Substitutions in a minibinder for SKP1-like protein 4

The target was SKP1-like protein 4 from fabids.

Target sequence: MSSSSSTKKVITLKSSDNKIFKVEESVALLSKIIKQAIELDDHCADSPILLSNITGPVLDMVIRYCTEQLKNPEEHTDNKTNHANFVKEVTQDQNMLFDLILAADYLEINSLLDLLCKAVADMMKGKSVEQIREIFNIKNNYTEEEIEEIKRENSWAFE

Starting binder sequence: MSKFIEVLDKVIPNIDDPENLANLAELVQTTEDTKPKKEFKELKEVLLEKLKKRYKEVKEAKKKQ

Predicted complex (target, then binder):
């Protein structure tokens, strides 16, 4: 029978660019993927968990989000101000925003994934196709005639 | 390939505006192909199916309110 301890167990994470992060187990367990890795290696408090698809800067932001979540674990509603500040900071750098979405999805940190995906959805709210292309720097090489045919093929969206 | 397209399949469940979903379908179909055409075509088809499914869900939810 295992007993819960107030001793803070530390989990070592290693990014794709070989940066080392030591975090409390409670922070690491917010990721279902890291939780599974810990459970498969039940003796390795000091062995790094390799995150070969997540860079150090992205992992730092993931850990910062997760650490902030644990400061108020008993509240049923997260602090909306803390989430708004996090989103505001991340949306100023779209490469970071998208890398964080991919990282949150890979790590299965659903609260972070939902937060960031809602932020992207909000960025597109009320925007035309051309405005969305401008926001996300997406090129269009199609003629007006080709675009009109594509609109007819998507008629399901206007029924 | 734009990273927006890579994340779009994860964003779609959070889009509740049918007009956004229609606009994204057009955007996906008119996005320039920077990978081998077959692989990118398959991604576009997956995204369009997800957008259509979400559109139907949003429309049905509004009818039943």
């Amino acid at each position: 029978m295992s007993s819960s301890s107030s001793t803070k167990k530390v989990i070592t994470l290693k990014s794709s660019d070989n940066k080392i992060f030591k975090v409390e187990e409670s922070v690491a367990l917010l990721s279902k993927i890291i939780k599974q890795a810990i459970e498969l290696d039940d003796h390795c408090a000091d062995s790094p968990i390799l995150l070969s698809n997540i860079t150090g800067p992205v992992l730092d932001m993931v850990i910062r989000y997760c650490t902030e979540q644990l400061k108020n674990p008993e509240e049923h509603t997260d602090n909306k101000t803390n989430h708004a500040n996090f989103v505001k900071e991340v949306t100023q750098d779209q490469n970071m925003l998208f890398d964080l979405i991919l990282a949150a999805d890979y790590l299965e940190i659903n609260s972070l994934l939902d937060l960031l995906c809602k932020a992207v959805a909000d960025m597109m709210k009320g925007k035309s196709v051309e405005q969305i292309r401008e926001i996300f720097n997406i090129k269009n090489n199609y003629t007006e005639e080709e675009i009109e045919e594509i609109k007819r093929e998507n008629s399901w969206a206007f029924e | 390939m734009s990273k927006f397209i890579e994340v779009l399949d994860k964003v779609i469940p959070n889009i509740d505006d049918p007009e956004n979903l229609a606009n994204l379908a057009e955007l996906v179909q008119t996005t320039e192909d920077t990978k081998p055409k077959k692989e990118f075509k398959e991604l576009k088809e997956v995204l369009l199916e997800k957008l259509k499914k979400r559109y139907k869900e949003v429309k049905e939810a509004k009818k039943k309110q």

Nothing was measured in a laboratory: every structure was predicted, and every effect was judged from a model's rating of the interface.

The first candidate had glutamate in place of the binder's Phe4 and methionine in place of Thr31, and it ranked better than the start. In helix 1, Phe4 had lain against target Phe98, Met124, Phe136 and Ile138. Glutamate kept both phenylalanines and reached Asn137, while binder Ile5 and Leu8 settled against target Ile138 and Phe136. Loop position 31 only grazed the target either way. Helix 1 may have been better seated, though neither substitution was isolated. This became the parent sequence.

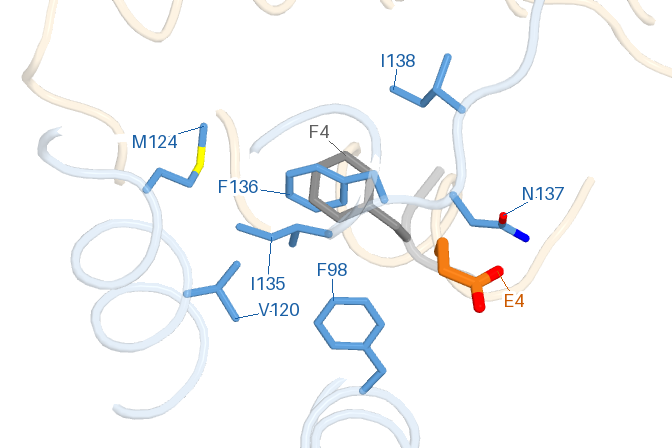
Glutamate (orange) in place of Phe4 (gray), with target residues in blue, including Phe98, Phe136 and Asn137. The close-ups each come from a single predicted structure, whose polar contacts are dashed; the description keeps to bonds found in a majority of the models.

Alanine in place of Glu4, tyrosine in place of Leu24 and histidine in place of Glu32 together scored below the parent sequence. Alanine held only target Phe136, and the new contacts of binder Ile5 and Leu8 disappeared. In helix 2, tyrosine lost target Ile132, while the loop histidine preserved a backbone hydrogen bond to target Lys139. Thinner hydrophobic packing was a plausible cause.

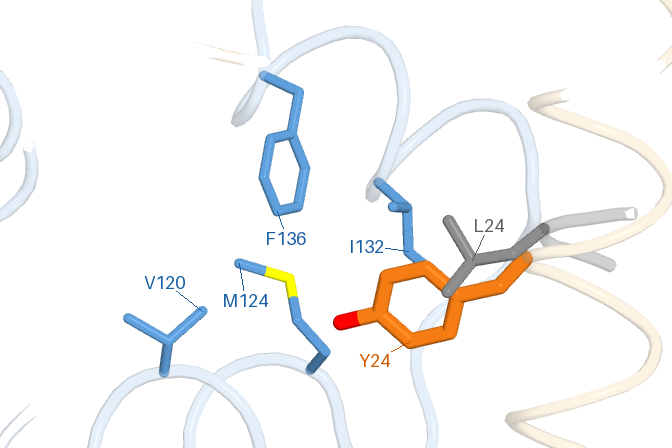
Tyrosine in place of Leu24, with target Val120, Met124, Ile132 and Phe136.

With tyrosine in place of Asn14 and histidine in place of Gln29, the ranking hardly moved. Tyrosine, in helix 1, stayed against target Cys117 and Lys118 and added a hydrogen bond to Asp114. Histidine, in helix 2, gave up glutamine's contact with target Asn154. The gain and loss may have cancelled, or both may have mattered little. Neither substitution was kept.

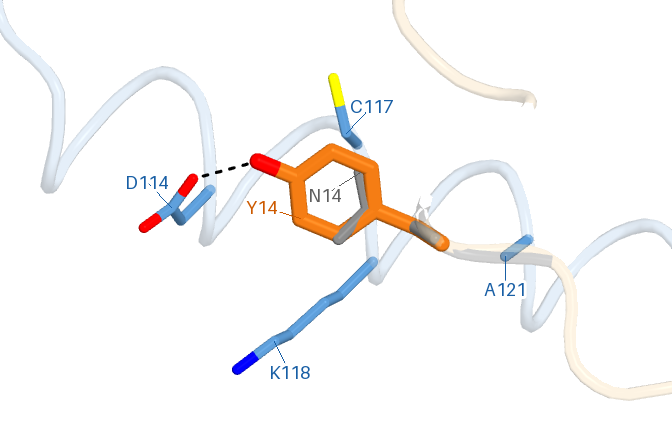
Tyrosine in place of Asn14, beside target Asp114, Cys117 and Lys118.

A candidate with methionine in place of Glu19 and threonine in place of Lys35 came out about level with the parent sequence and was set aside. Neither position, in helix 2 and the following loop respectively, had a steady target contact before or after, which probably explained the indifference.

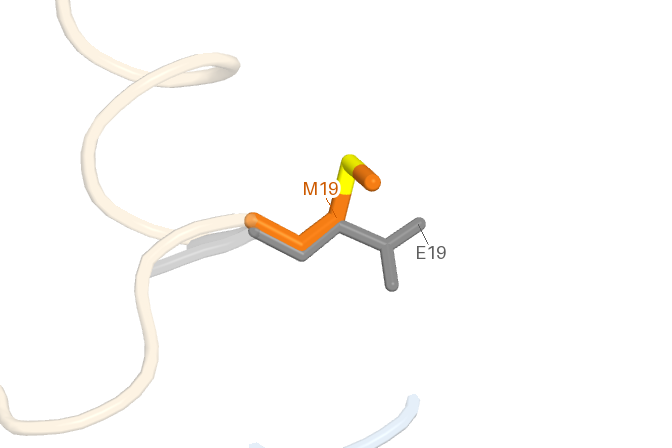
Methionine in place of Glu19, with no target residue near enough to draw.

Tyrosine in place of Leu24, now paired with isoleucine in place of Lys44, ranked worse. Tyrosine retained target Met124 and Ile132 but lost Phe136, and binder Glu26 lost its salt bridge to target Lys151. Lys44, in helix 3, had only brushed target Tyr142, and isoleucine made no steady contact. This repeated setback suggested that a large ring with a polar hydroxyl suited the hydrophobic patch poorly, although tyrosine was never tried alone.

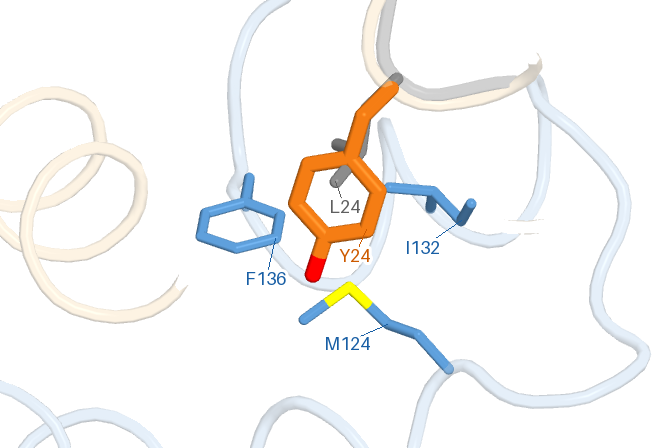
Tyrosine in place of Leu24 near target Met124, Ile132 and Phe136, with the old binder laid onto the new pose.

Histidine in place of Asn14 and lysine in place of Glu32 made no clear difference and were not retained. Like tyrosine before it, histidine added a hydrogen bond to target Asp114 without evident benefit. Lysine reversed the charge at position 32 yet kept the backbone hydrogen bond to target Lys139, suggesting that a negative charge there was dispensable.

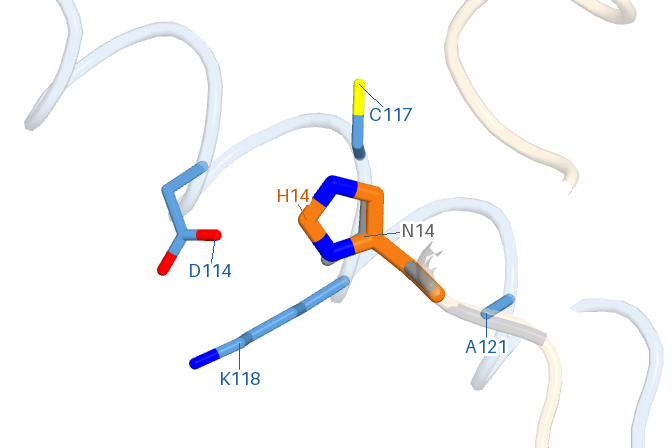
Histidine in place of Asn14, with target Asp114, Cys117 and Lys118.

The next candidate combined methionine in place of Glu4, glutamine in place of Asn20 and alanine in place of Lys52, and scored below the parent sequence. Methionine reached target Ile138, as phenylalanine once had, while binder Ile5 and Leu8 let go of target Ile138 and Phe136. Glutamine added a hydrogen bond to the backbone of target Ala121. In helix 3, alanine touched target Phe158 instead of Trp156. Either the repacking of helix 1 or the loss of lysine's long chain against tryptophan could have been responsible.

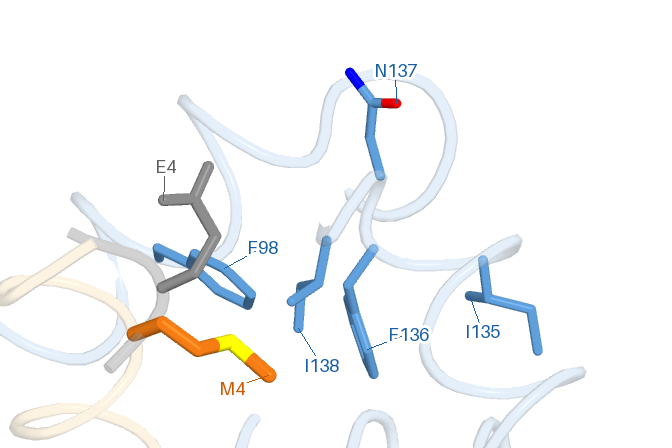
Methionine in place of Glu4, among target Phe98, Phe136, Asn137 and Ile138.

Leucine in place of Ile15 with glutamine in place of Glu32 ranked worse. Contacts at these loop positions did not explain it: leucine kept target Met124 and added Ala121, and glutamine matched glutamate's contacts. The cost may have been indirect, since binder Leu24 parted from target Ile132 and Phe136, and binder Leu27 from target Val129.

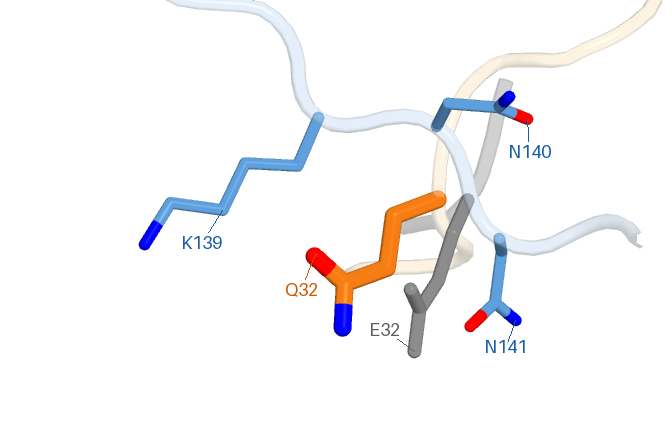
Glutamine in place of Glu32, alongside target Lys139, Asn140 and Asn141.

Lysine in place of Glu6 and methionine in place of Thr30 left the ranking about where it was. Position 6, in helix 1, touched target Leu102 with either charge. In helix 2, methionine extended beyond threonine's contact with target Ile150 to Asn140, Tyr142 and Ile147. The broader packing brought no evident advantage, and the parent sequence stood.

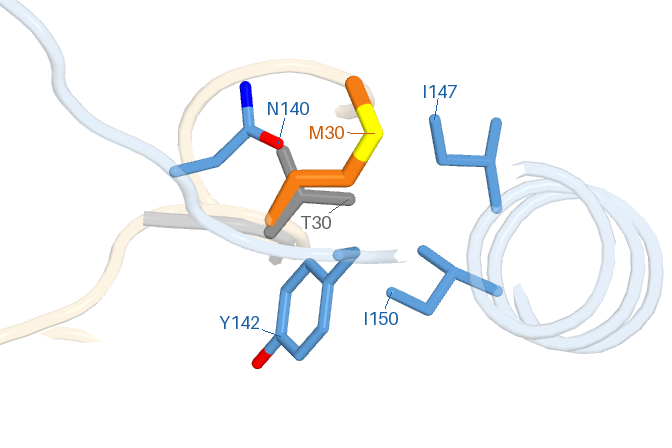
Methionine in place of Thr30, with target Asn140, Tyr142, Ile147 and Ile150.

A candidate carrying leucine in place of Pro18, threonine in place of Asn20 and glutamate in place of Thr34 scored above the parent sequence. Positions 18 and 34 had no steady target contact, and position 20 stayed against target Met124. Elsewhere, binder Asp17 met target Lys125, binder Asn23 regained a hydrogen bond to the backbone of target Lys127, and binder Glu26 returned to target Val129. Binder Glu4 lost target Asn137 and binder Leu24 lost target Ile132 and Phe136, so those contacts appeared inessential. Changes at the start of helix 2 may have adjusted its seating, but no single substitution could be credited. All three entered the parent sequence.

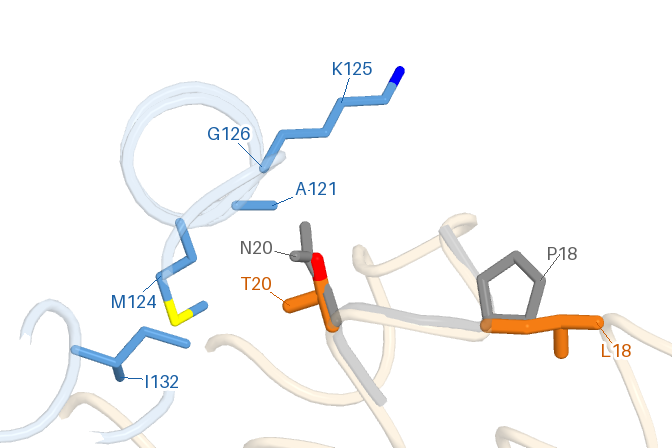
Threonine in place of Asn20 and leucine in place of Pro18, with target Ala121, Met124 and Lys125.

Against this new parent sequence, glutamate in place of Thr30 and threonine in place of Lys35 ranked worse. Thr30 had hydrogen-bonded to target Arg133, paired backbones with Asn141 and rested against Tyr142 and Ile150. Glutamate kept only Ile150 and formed no salt bridge with the arginine. Position 35 had no steady contact and had tolerated threonine earlier, so the longer, charged side chain at 30 was the likelier cause.

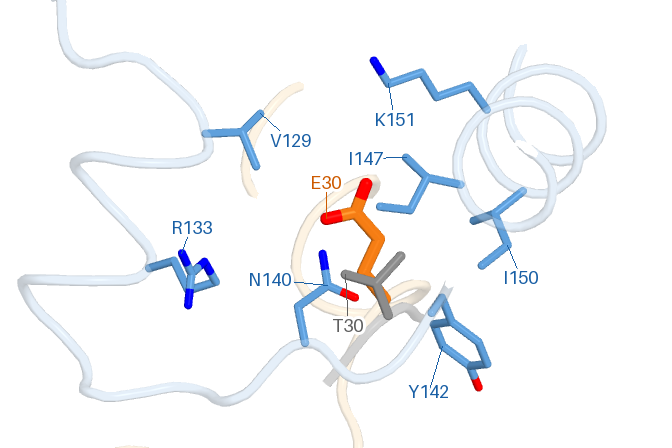
Glutamate in place of Thr30, near target Arg133, Tyr142 and Ile150.

Methionine in place of Leu24, aspartate in place of Glu32 and proline in place of Asp33 scored below the parent sequence. Methionine added target Phe136, but binder positions 30 and 32 lost their backbone hydrogen bonds to target Asn141 and Lys139, although aspartate did bond to Asn141. Proline restricts backbone geometry, and it or the shorter aspartate may have pulled the loop out of alignment.

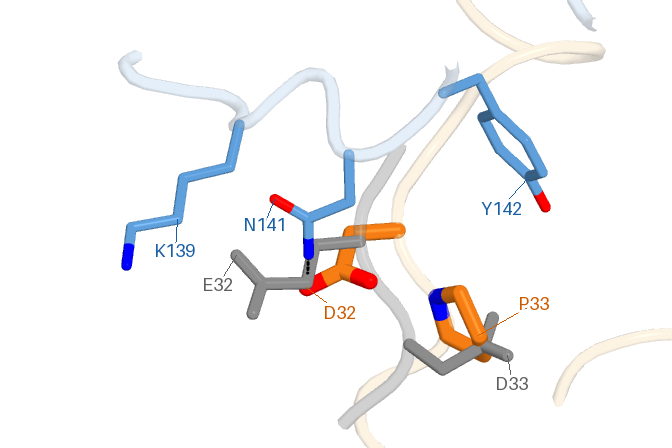
Aspartate in place of Glu32 and proline in place of Asp33, with target Lys139, Asn141 and Tyr142.

Lysine in place of Asp9, tyrosine in place of Asn14 and threonine in place of Lys35 roughly tied with the parent sequence and were dropped. Positions 9 and 35 remained free of steady contacts. Tyrosine again hydrogen-bonded to target Asp114, while binder Val7 lost target Ile101. Once more, reaching Asp114 appeared to offer little.

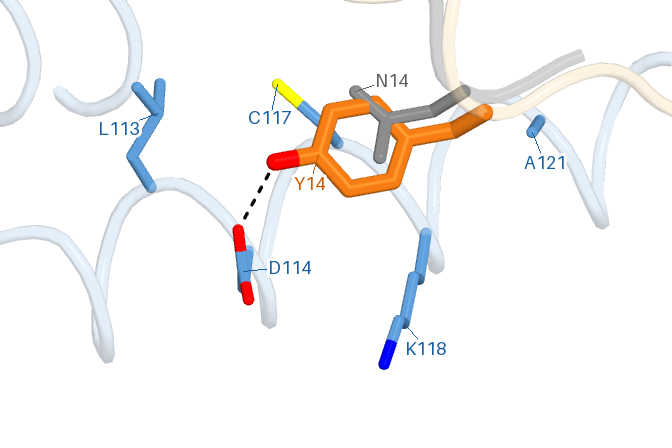
Tyrosine in place of Asn14, near target Leu113, Asp114, Cys117 and Lys118.

With tyrosine in place of Asp17, phenylalanine in place of Leu24 and tryptophan in place of Tyr55, the candidate ranked about the same and was not adopted. Position 17 still touched target Lys125. Phenylalanine spanned target Met124, Ile132 and Phe136, hinting that tyrosine's earlier trouble at 24 was more than ring size. In helix 3, tryptophan exchanged target Trp156 and Ala157, including a hydrogen bond, for Phe158, so opposing effects could have been hidden.

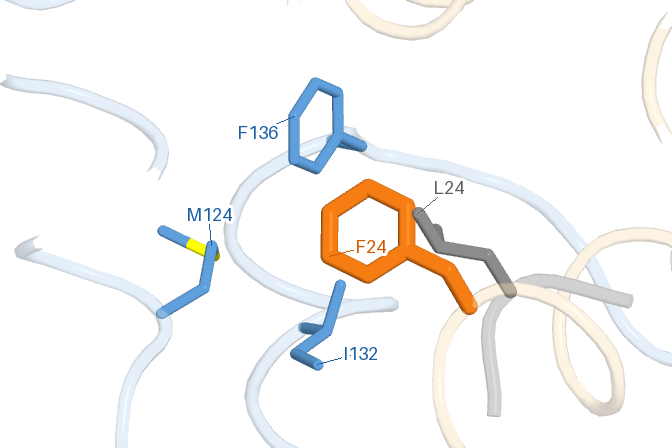
Phenylalanine in place of Leu24, with target Met124, Ile132 and Phe136.

Histidine in place of Gln29, tyrosine in place of Glu32 and glutamate in place of Asp33 ranked worse. Gln29 had engaged target Ile150 and Asn154, and Glu32 target Lys139 and Asn141, but none of the new residues held a steady contact. The binder shifted, and its Thr30 lost the hydrogen bond to target Arg133, which formed a salt bridge with binder Glu34. The end of helix 2 and its loop seemed to have lost their anchorage.

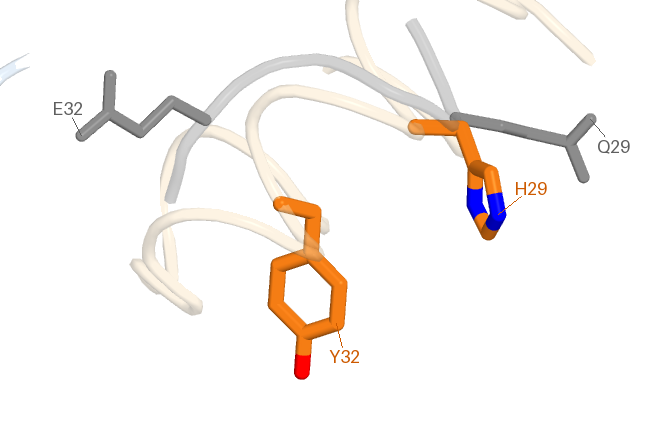
Tyrosine in place of Glu32 and histidine in place of Gln29, with the old binder laid onto the new pose and no target residue close enough to draw.

Leucine in place of Ile5 and arginine in place of Glu6 scored about even with the parent sequence and were not kept. These helix 1 positions behaved as before, with 5 skimming target Ile138 and 6 resting against target Leu102. Glutamate, lysine and arginine may all have offered that leucine a similar hydrocarbon stem.

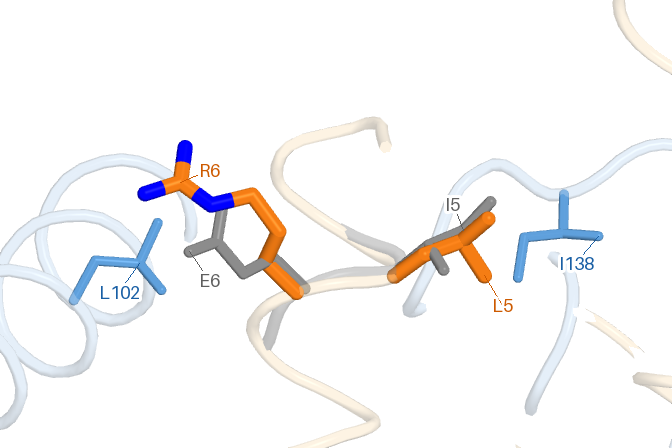
Arginine in place of Glu6 and leucine in place of Ile5, with target Leu102 and Ile138.

The best design was the tenth candidate, which carried Glu4, Leu18, Thr20, Met31 and Glu34. It ranked far better than the start, and its interface was predicted with confidence.

Final binder sequence: MSKEIEVLDKVIPNIDDLETLANLAELVQTMEDEKPKKEFKELKEVLLEKLKKRYKEVKEAKKKQ

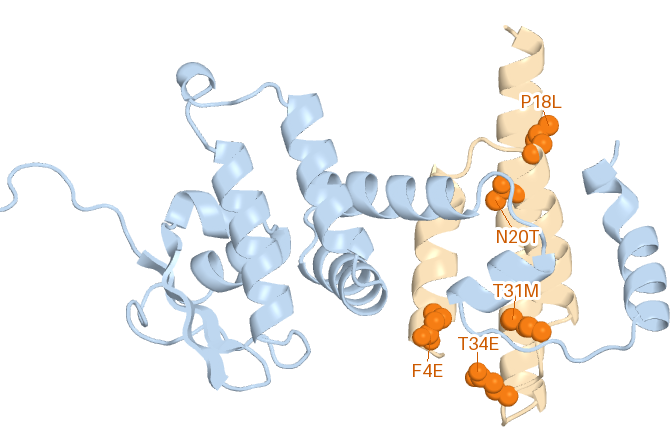
The final complex, with the target pale blue, the binder pale orange and side chains that differ from the start as orange spheres.

The predictions favored a hydrophobic center with polar anchors around it. Binder Val7, Leu8 and Val11 covered target Phe98, Leu102, Phe136 and Val120, while binder Ile15, Leu24 and Leu27 covered target Met124, Ile132 and Ile138. Binder Lys3 and Lys10 formed salt bridges with target Asp99 and Asp105, and binder Ala25, Lys52 and Tyr55 lay against target Trp156. Many of these positions were never varied, so their importance was inferred from the structures alone.

Among the varied binder positions, always changed in combination, the predictions favored glutamate at 4, a nonpolar leucine or phenylalanine at 24, an uncharged threonine or methionine at 30, and a loop around 32 able to pair its backbone with target Lys139 and Asn141. They disfavored candidates with alanine or methionine at 4, tyrosine at 24, glutamate at 30, or loop substitutions that broke this pairing. Larger side chains at 14 added contacts without improving predicted binding.